# A minibinder against a putative nucleoid DNA-binding protein

The binder covered two neighbouring features of its target, a putative bacterial nucleoid DNA-binding protein from Enterobacterales. One was an exposed β-strand, which paired with the binder's first strand. The other was a short helical patch, met by a loop and a helix of the 65-residue binder.

Target sequence: MTSNPTLALNGEAILLKNMRVTVSQQFQDKDQSGQTSATTKSEQGIKGKELRVSGEIPYKNPEILRRIFELASATDTSGQRQKYRVAHEAARAVNFREAIFTGTLDAPPQDGRMSWLVTFTLTEHIST

Starting binder: GNYRVTIEMKDGILKMRAFDEDDNLLFEVKLKNPKPSDFDPDDDDEESPLIKLFRKKVKKALANQ

Modelled complex:
């Protein structure tokens, strides 16, 4: 069995140094007093798991940063946000499969490290 | 009550944590150099044995609050 420590989106590897991948999910006891769960569920907002990625891109490889920005802004043929099939060990562990970019894609420079510190978030797409 | 689970992978260390609504740590497991098979679900389940064990321990921790 092979392991892939890098993140891949739709089969395309995302090349980050010192990559950290964190998957999170919030759980609720929806029947805290036998109250209707429909209102509580409809008012919660996020319905799926969240995957946060951080890592470094050397200044000598600006094409990697450019590609991540392209992926984050892509839309499908219907004009909706591009869905990505996520491949990573942490995502696999919790069956995190399809996601869209949400929130902010940040890439502040780290002049002392000659690199950008890239951070982004993908949110599981659960309405398919 | 409500809780939040995070699973983080960095430098060959898998860290699984559960937090209550006040961000207090309920339970944490660290696994050094997990094998790829640790993430494979059982044939009849969508969850890996590792995740199933972790969730059982989180539920126990919640029951003991």

All structures and binding effects here were computed, and none has been tested by experiment. Each mutant was compared with the template, meaning the best design up to that point.

## 1. G1R

The sequence containing G1R was predicted to bind about as tightly as the starting template, which was kept. Gly1 had only grazed target Asp29, whereas Arg1 made a backbone hydrogen bond to it. Binder Asn2 meanwhile lost its packing against target Gln28, perhaps cancelling any gain.

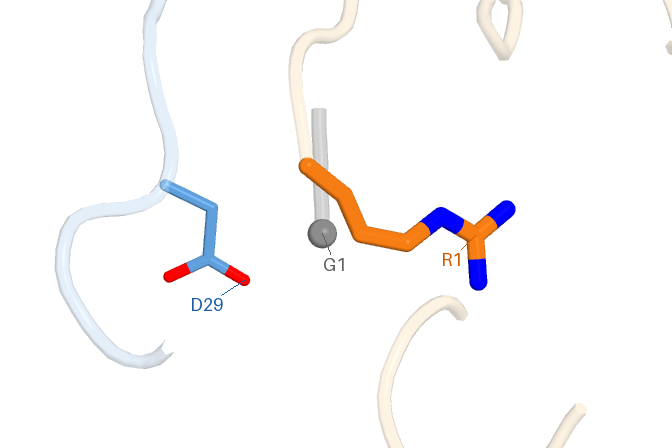
G1R beside target Asp29, with the old side chain in gray, the new one in orange and target residues in blue. Only one of the repeated predictions is pictured each time, with dashes for its possible hydrogen bonds; the description keeps to bonds found in a majority of the models.

## 2. K10F

In the modelled complex, the K10F mutant bound far more favorably and became the template. Lys10, on the pairing strand, had held its positive charge close to target Arg20. Phe10 still lay against that arginine and also reached target Asn18, probably replacing repulsion with useful packing. Two hydrogen bonds appeared elsewhere, one between the backbones of binder Phe39 and target Ala93, the other from binder Glu46 to target Asn95.

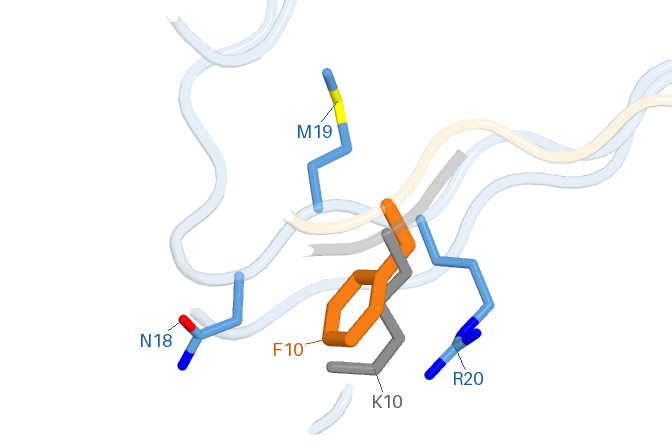
K10F with target Asn18, Met19 and Arg20.

## 3. F10N

Introduced into the template, F10N produced a large predicted loss in binding, so Phe10 stayed. Asn10 merely brushed target Asn4, Met19 and Arg20, and both newly gained hydrogen bonds disappeared. Since asparagine is also neutral, the ring apparently offered more than relief from charge repulsion.

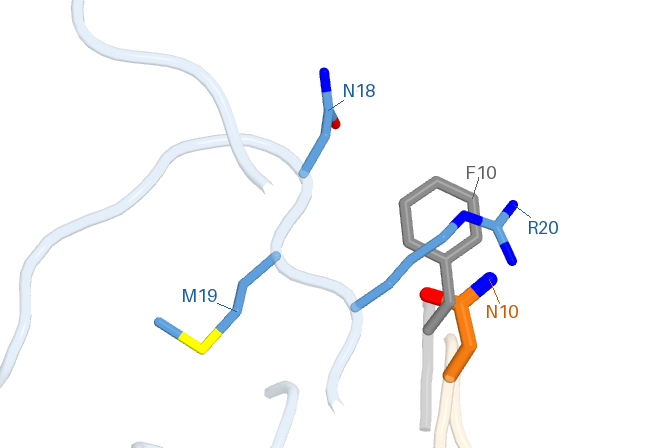
F10N with target Asn18, Met19 and Arg20.

## 4. P41L

The sequence containing P41L was predicted to bind more tightly, and Leu41 joined Phe10 in the template. In the binder's loop, Pro41 had rested on target Arg92; leucine lay instead against target Ala93 and Asn95. Binder Ser48 also gained packing on Ala93, although binder Phe39 lost its backbone bond there. Leucine may simply have fitted the end of the target helix better.

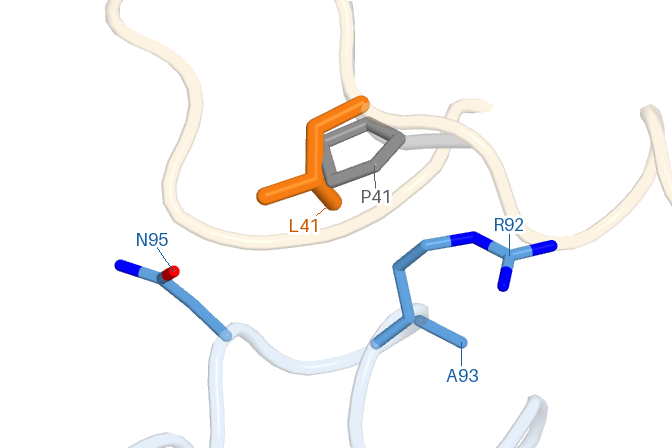
P41L with target Arg92, Ala93 and Asn95.

## 5. T6E

The T6E mutant was modelled to bind about as favorably as the template and was not retained. On the pairing strand, Thr6 had touched target Ser24, while Glu6 packed against target Thr22 and formed a salt bridge with target Arg52. Surface salt bridges often barely repay the cost of shedding water, which may have applied here.

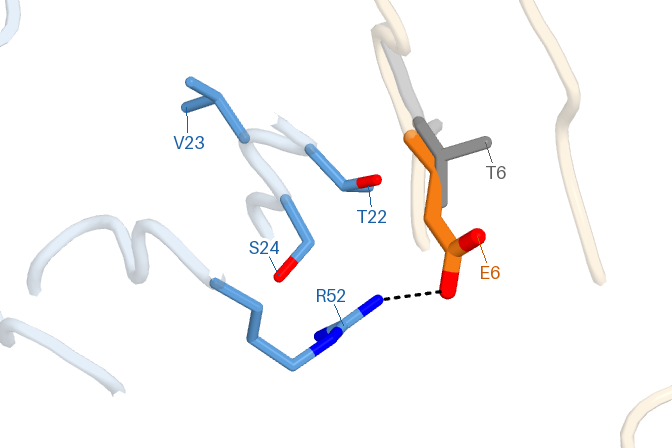
T6E with target Thr22, Val23, Ser24 and Arg52.

## 6. V5L

Placed in the template, V5L produced essentially no net change in computed binding, and Val5 remained. Both residues made a backbone hydrogen bond with target Gln25 and leaned on target Phe27. The longer side chain found no new partner, and neighbouring binder Thr6 lost its contact with target Ser24.

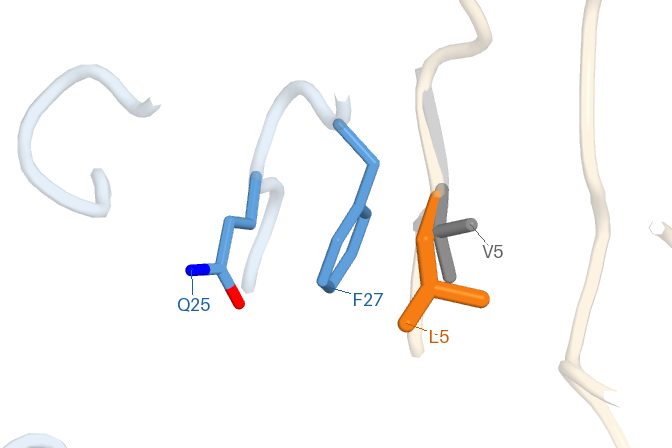
V5L with target Gln25 and Phe27.

## 7. E8K

The sequence containing E8K was predicted to bind far more loosely and was dropped. Glu8 had reached across the strand pair to pack against target Arg20 and Thr22, forming a salt bridge with the arginine. Lys8 lost the threonine contact and set a positive charge beside Arg20, probably turning attraction into repulsion.

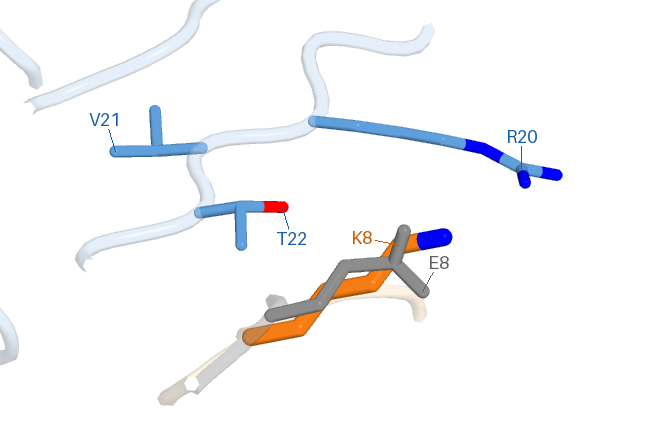
E8K with target Arg20, Val21 and Thr22.

## 8. I7K

In the modelled complex, the I7K mutant bound less favorably, so Ile7 was kept. The backbone hydrogen bond to target Val23 survived, and the contacts alone did not explain the loss. Possibly a charge was poorly accommodated near the target's nonpolar Val23, Ala90 and Val94.

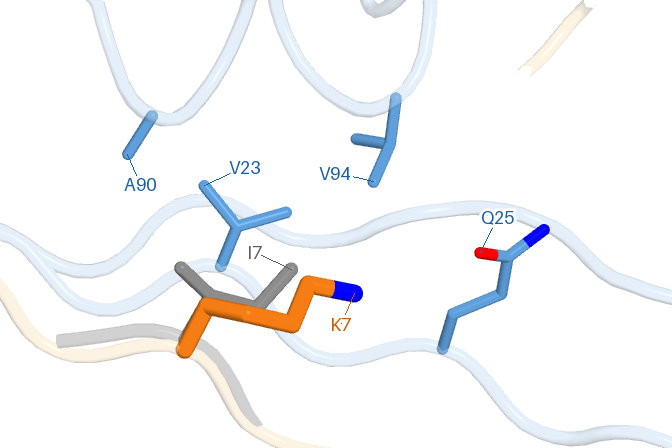
I7K with target Val23, Gln25, Ala90 and Val94.

## 9. R55Q

Introduced into the template's helix, R55Q produced a loss in predicted binding and was set aside. Both Arg55 and Gln55 packed against target Phe27, so no missing contact accounted for it. Arginine's long, positively charged side chain may have been the better partner for an aromatic ring.

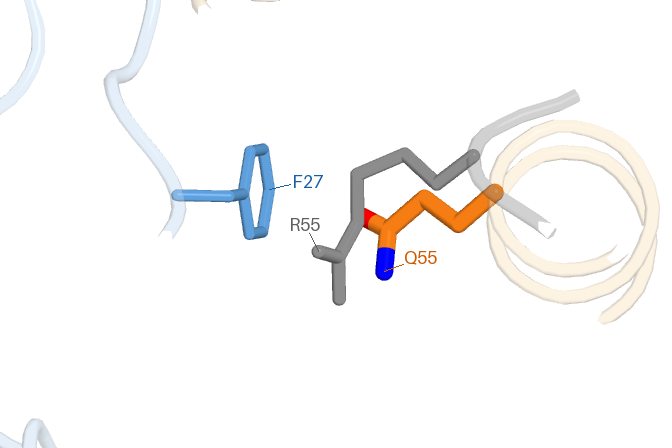
R55Q beside target Phe27.

## 10. D40P

The sequence containing D40P was computed to bind far more loosely, and Asp40 stayed. Its salt bridge to target Arg92 gave way to a glancing proline contact. Nearby, binder Pro36 lost its backbone hydrogen bond to Arg92, while binder Phe39 and Leu41 came off target Glu89 and Ala93, respectively. New packing of binder Ile7 on target Ala90 and of Leu41 on Arg92 did not compensate. Proline probably distorted the loop as well as removing its charge.

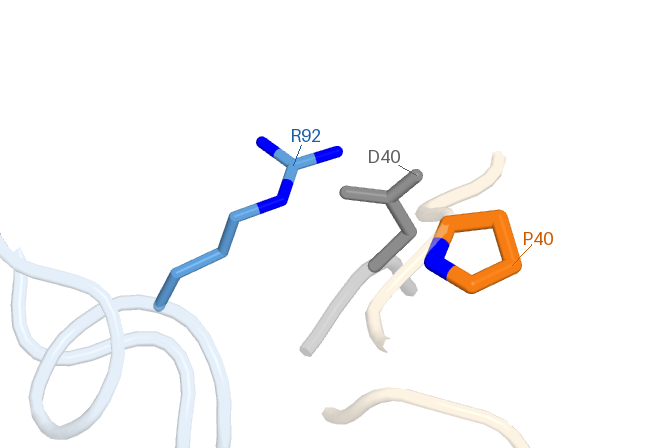
D40P beside target Arg92.

## 11. N2Y

In the model, the N2Y mutant bound about as favorably as the template and was not carried forward. At the start of the pairing strand, Asn2 had packed against target Gln28, and Tyr2 used target Gln26 instead. Trading one glutamine for another appeared to be an even exchange.

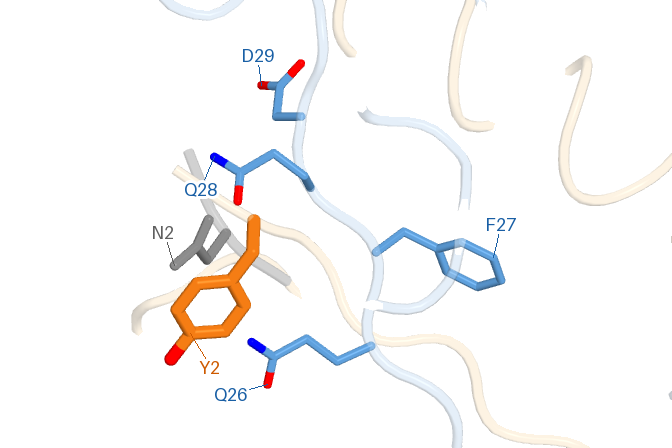
N2Y with target Gln26, Phe27, Gln28 and Asp29.

## 12. R4Q

Added to the template, R4Q produced no appreciable change in predicted binding, so Arg4 remained. The arginine had scarcely reached target Gln25 and Gln26, whereas Gln4 settled against target Ser24 and Gln26. Closer contact with this polar stretch of strand seemed to be worth little.

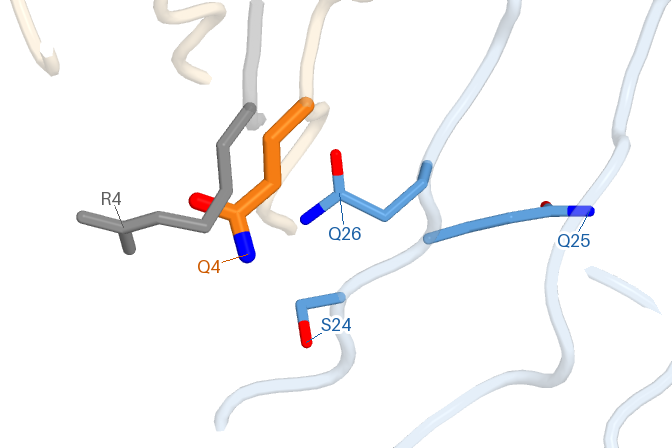
R4Q with target Ser24, Gln25 and Gln26.

## 13. I7L

The sequence containing I7L was predicted to bind with roughly unchanged tightness, leaving the template as it was. Leu7 preserved isoleucine's backbone bond to target Val23 and added packing against target Val94. Taken with I7K, this suggested that nonpolar character mattered more here than exact branching.

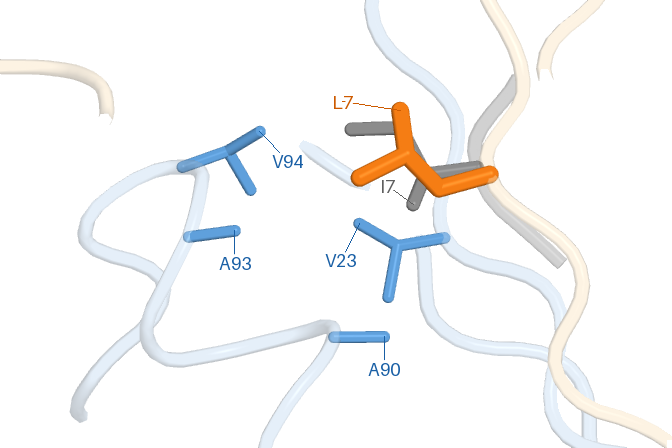
I7L with target Val23, Ala90, Ala93 and Val94.

## 14. L41W

In the computed complex, the L41W mutant bound far less favorably, and Leu41 was retained. Tryptophan kept leucine's contact with target Ala93 but exchanged target Asn95 for Arg92, and binder Pro36 lost its hydrogen bond to that arginine. The large ring may have crowded the loop. Both proline and tryptophan had thus leaned on Arg92, missed Asn95 and fared worse than leucine.

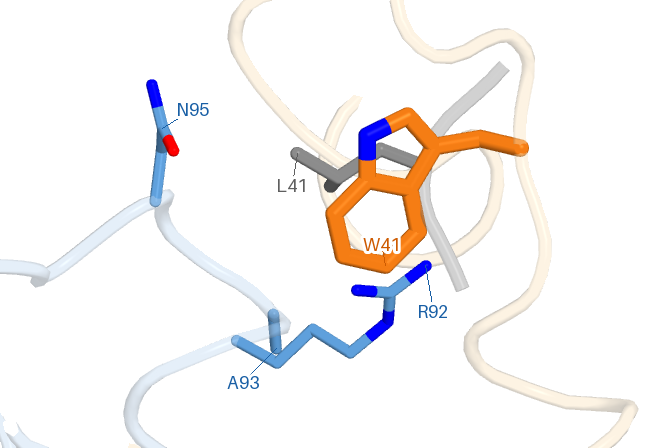
L41W with target Arg92, Ala93 and Asn95.

## 15. F39V

Introduced into the template, F39V produced a loss in modelled binding and was discarded. Like Phe39, valine touched target Glu89 and Ala93, and binder Ile7 gained contact with target Ala90. However, binder Pro36 lost its bond to target Arg92, and binder Leu41 slipped off Ala93. The phenyl ring may have braced the surrounding loop.

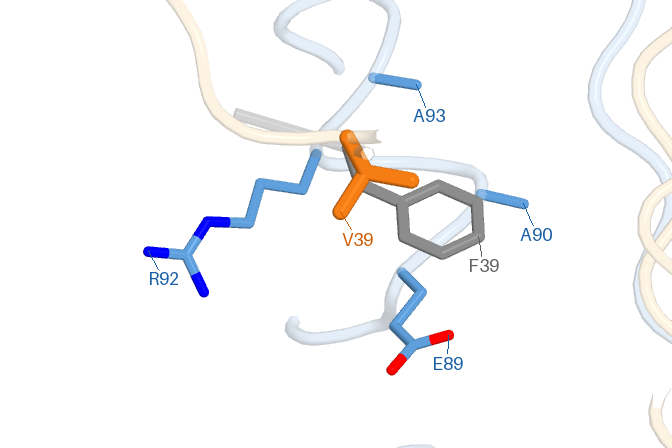
F39V with target Glu89, Ala90, Arg92 and Ala93.

## 16. E47K

The sequence containing E47K was predicted to bind far more loosely, so Glu47 stayed. This loop glutamate had only skimmed target Phe27, Ala93 and Val94, and lysine skimmed Ala93 alone. Yet binder Leu41 lost its packing on both target Ala93 and Asn95, suggesting that the charge reversal acted indirectly, through the shape of the loop.

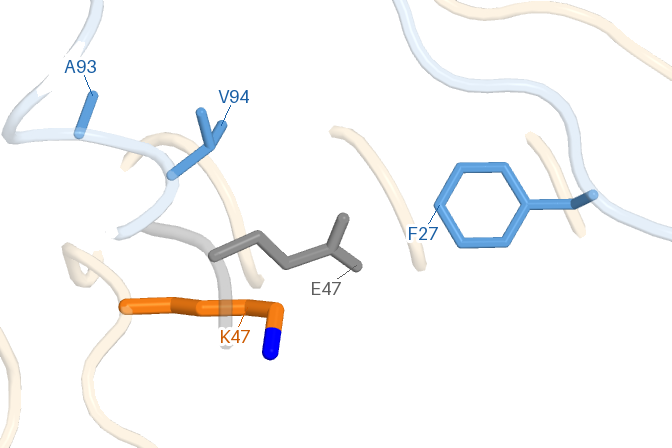
E47K with target Phe27, Ala93 and Val94.

## The final design and what the target favors

The best design carried K10F and P41L. It was predicted to bind far better than the starting binder, and its interface was modelled with confidence.

Final binder: GNYRVTIEMFDGILKMRAFDEDDNLLFEVKLKNPKPSDFDLDDDDEESPLIKLFRKKVKKALANQ

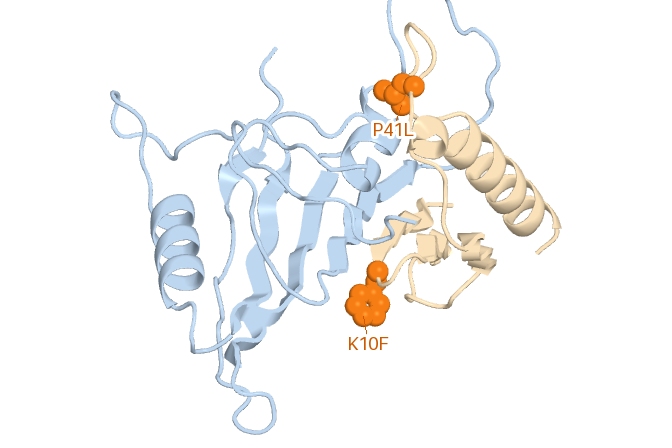
The whole final complex, with the target in pale blue, the binder in pale orange and the side chains changed by K10F and P41L as orange spheres.

The predictions favored a binder strand paired by backbone hydrogen bonds with target Val21, Val23, Gln25 and Phe27. Its most sensitive side chains flanked target Arg20: an acid at binder position 8 and an aromatic ring at 10. Position 7 suited an aliphatic residue, while the mutations tried at 1, 2, 4, 5 and 6 made little difference. On the binder's helix, arginine at 55 was preferred to glutamine against target Phe27.

Over the target's helical patch, the models favored a binder loop with phenylalanine at 39, aspartate at 40 to pair with target Arg92, a medium-sized nonpolar leucine at 41 and glutamate at 47. They argued against lysine at binder positions 7, 8, 10 and 47, smaller replacements for the rings at 10 and 39, proline at 40 or 41, and the bulk of tryptophan at 41.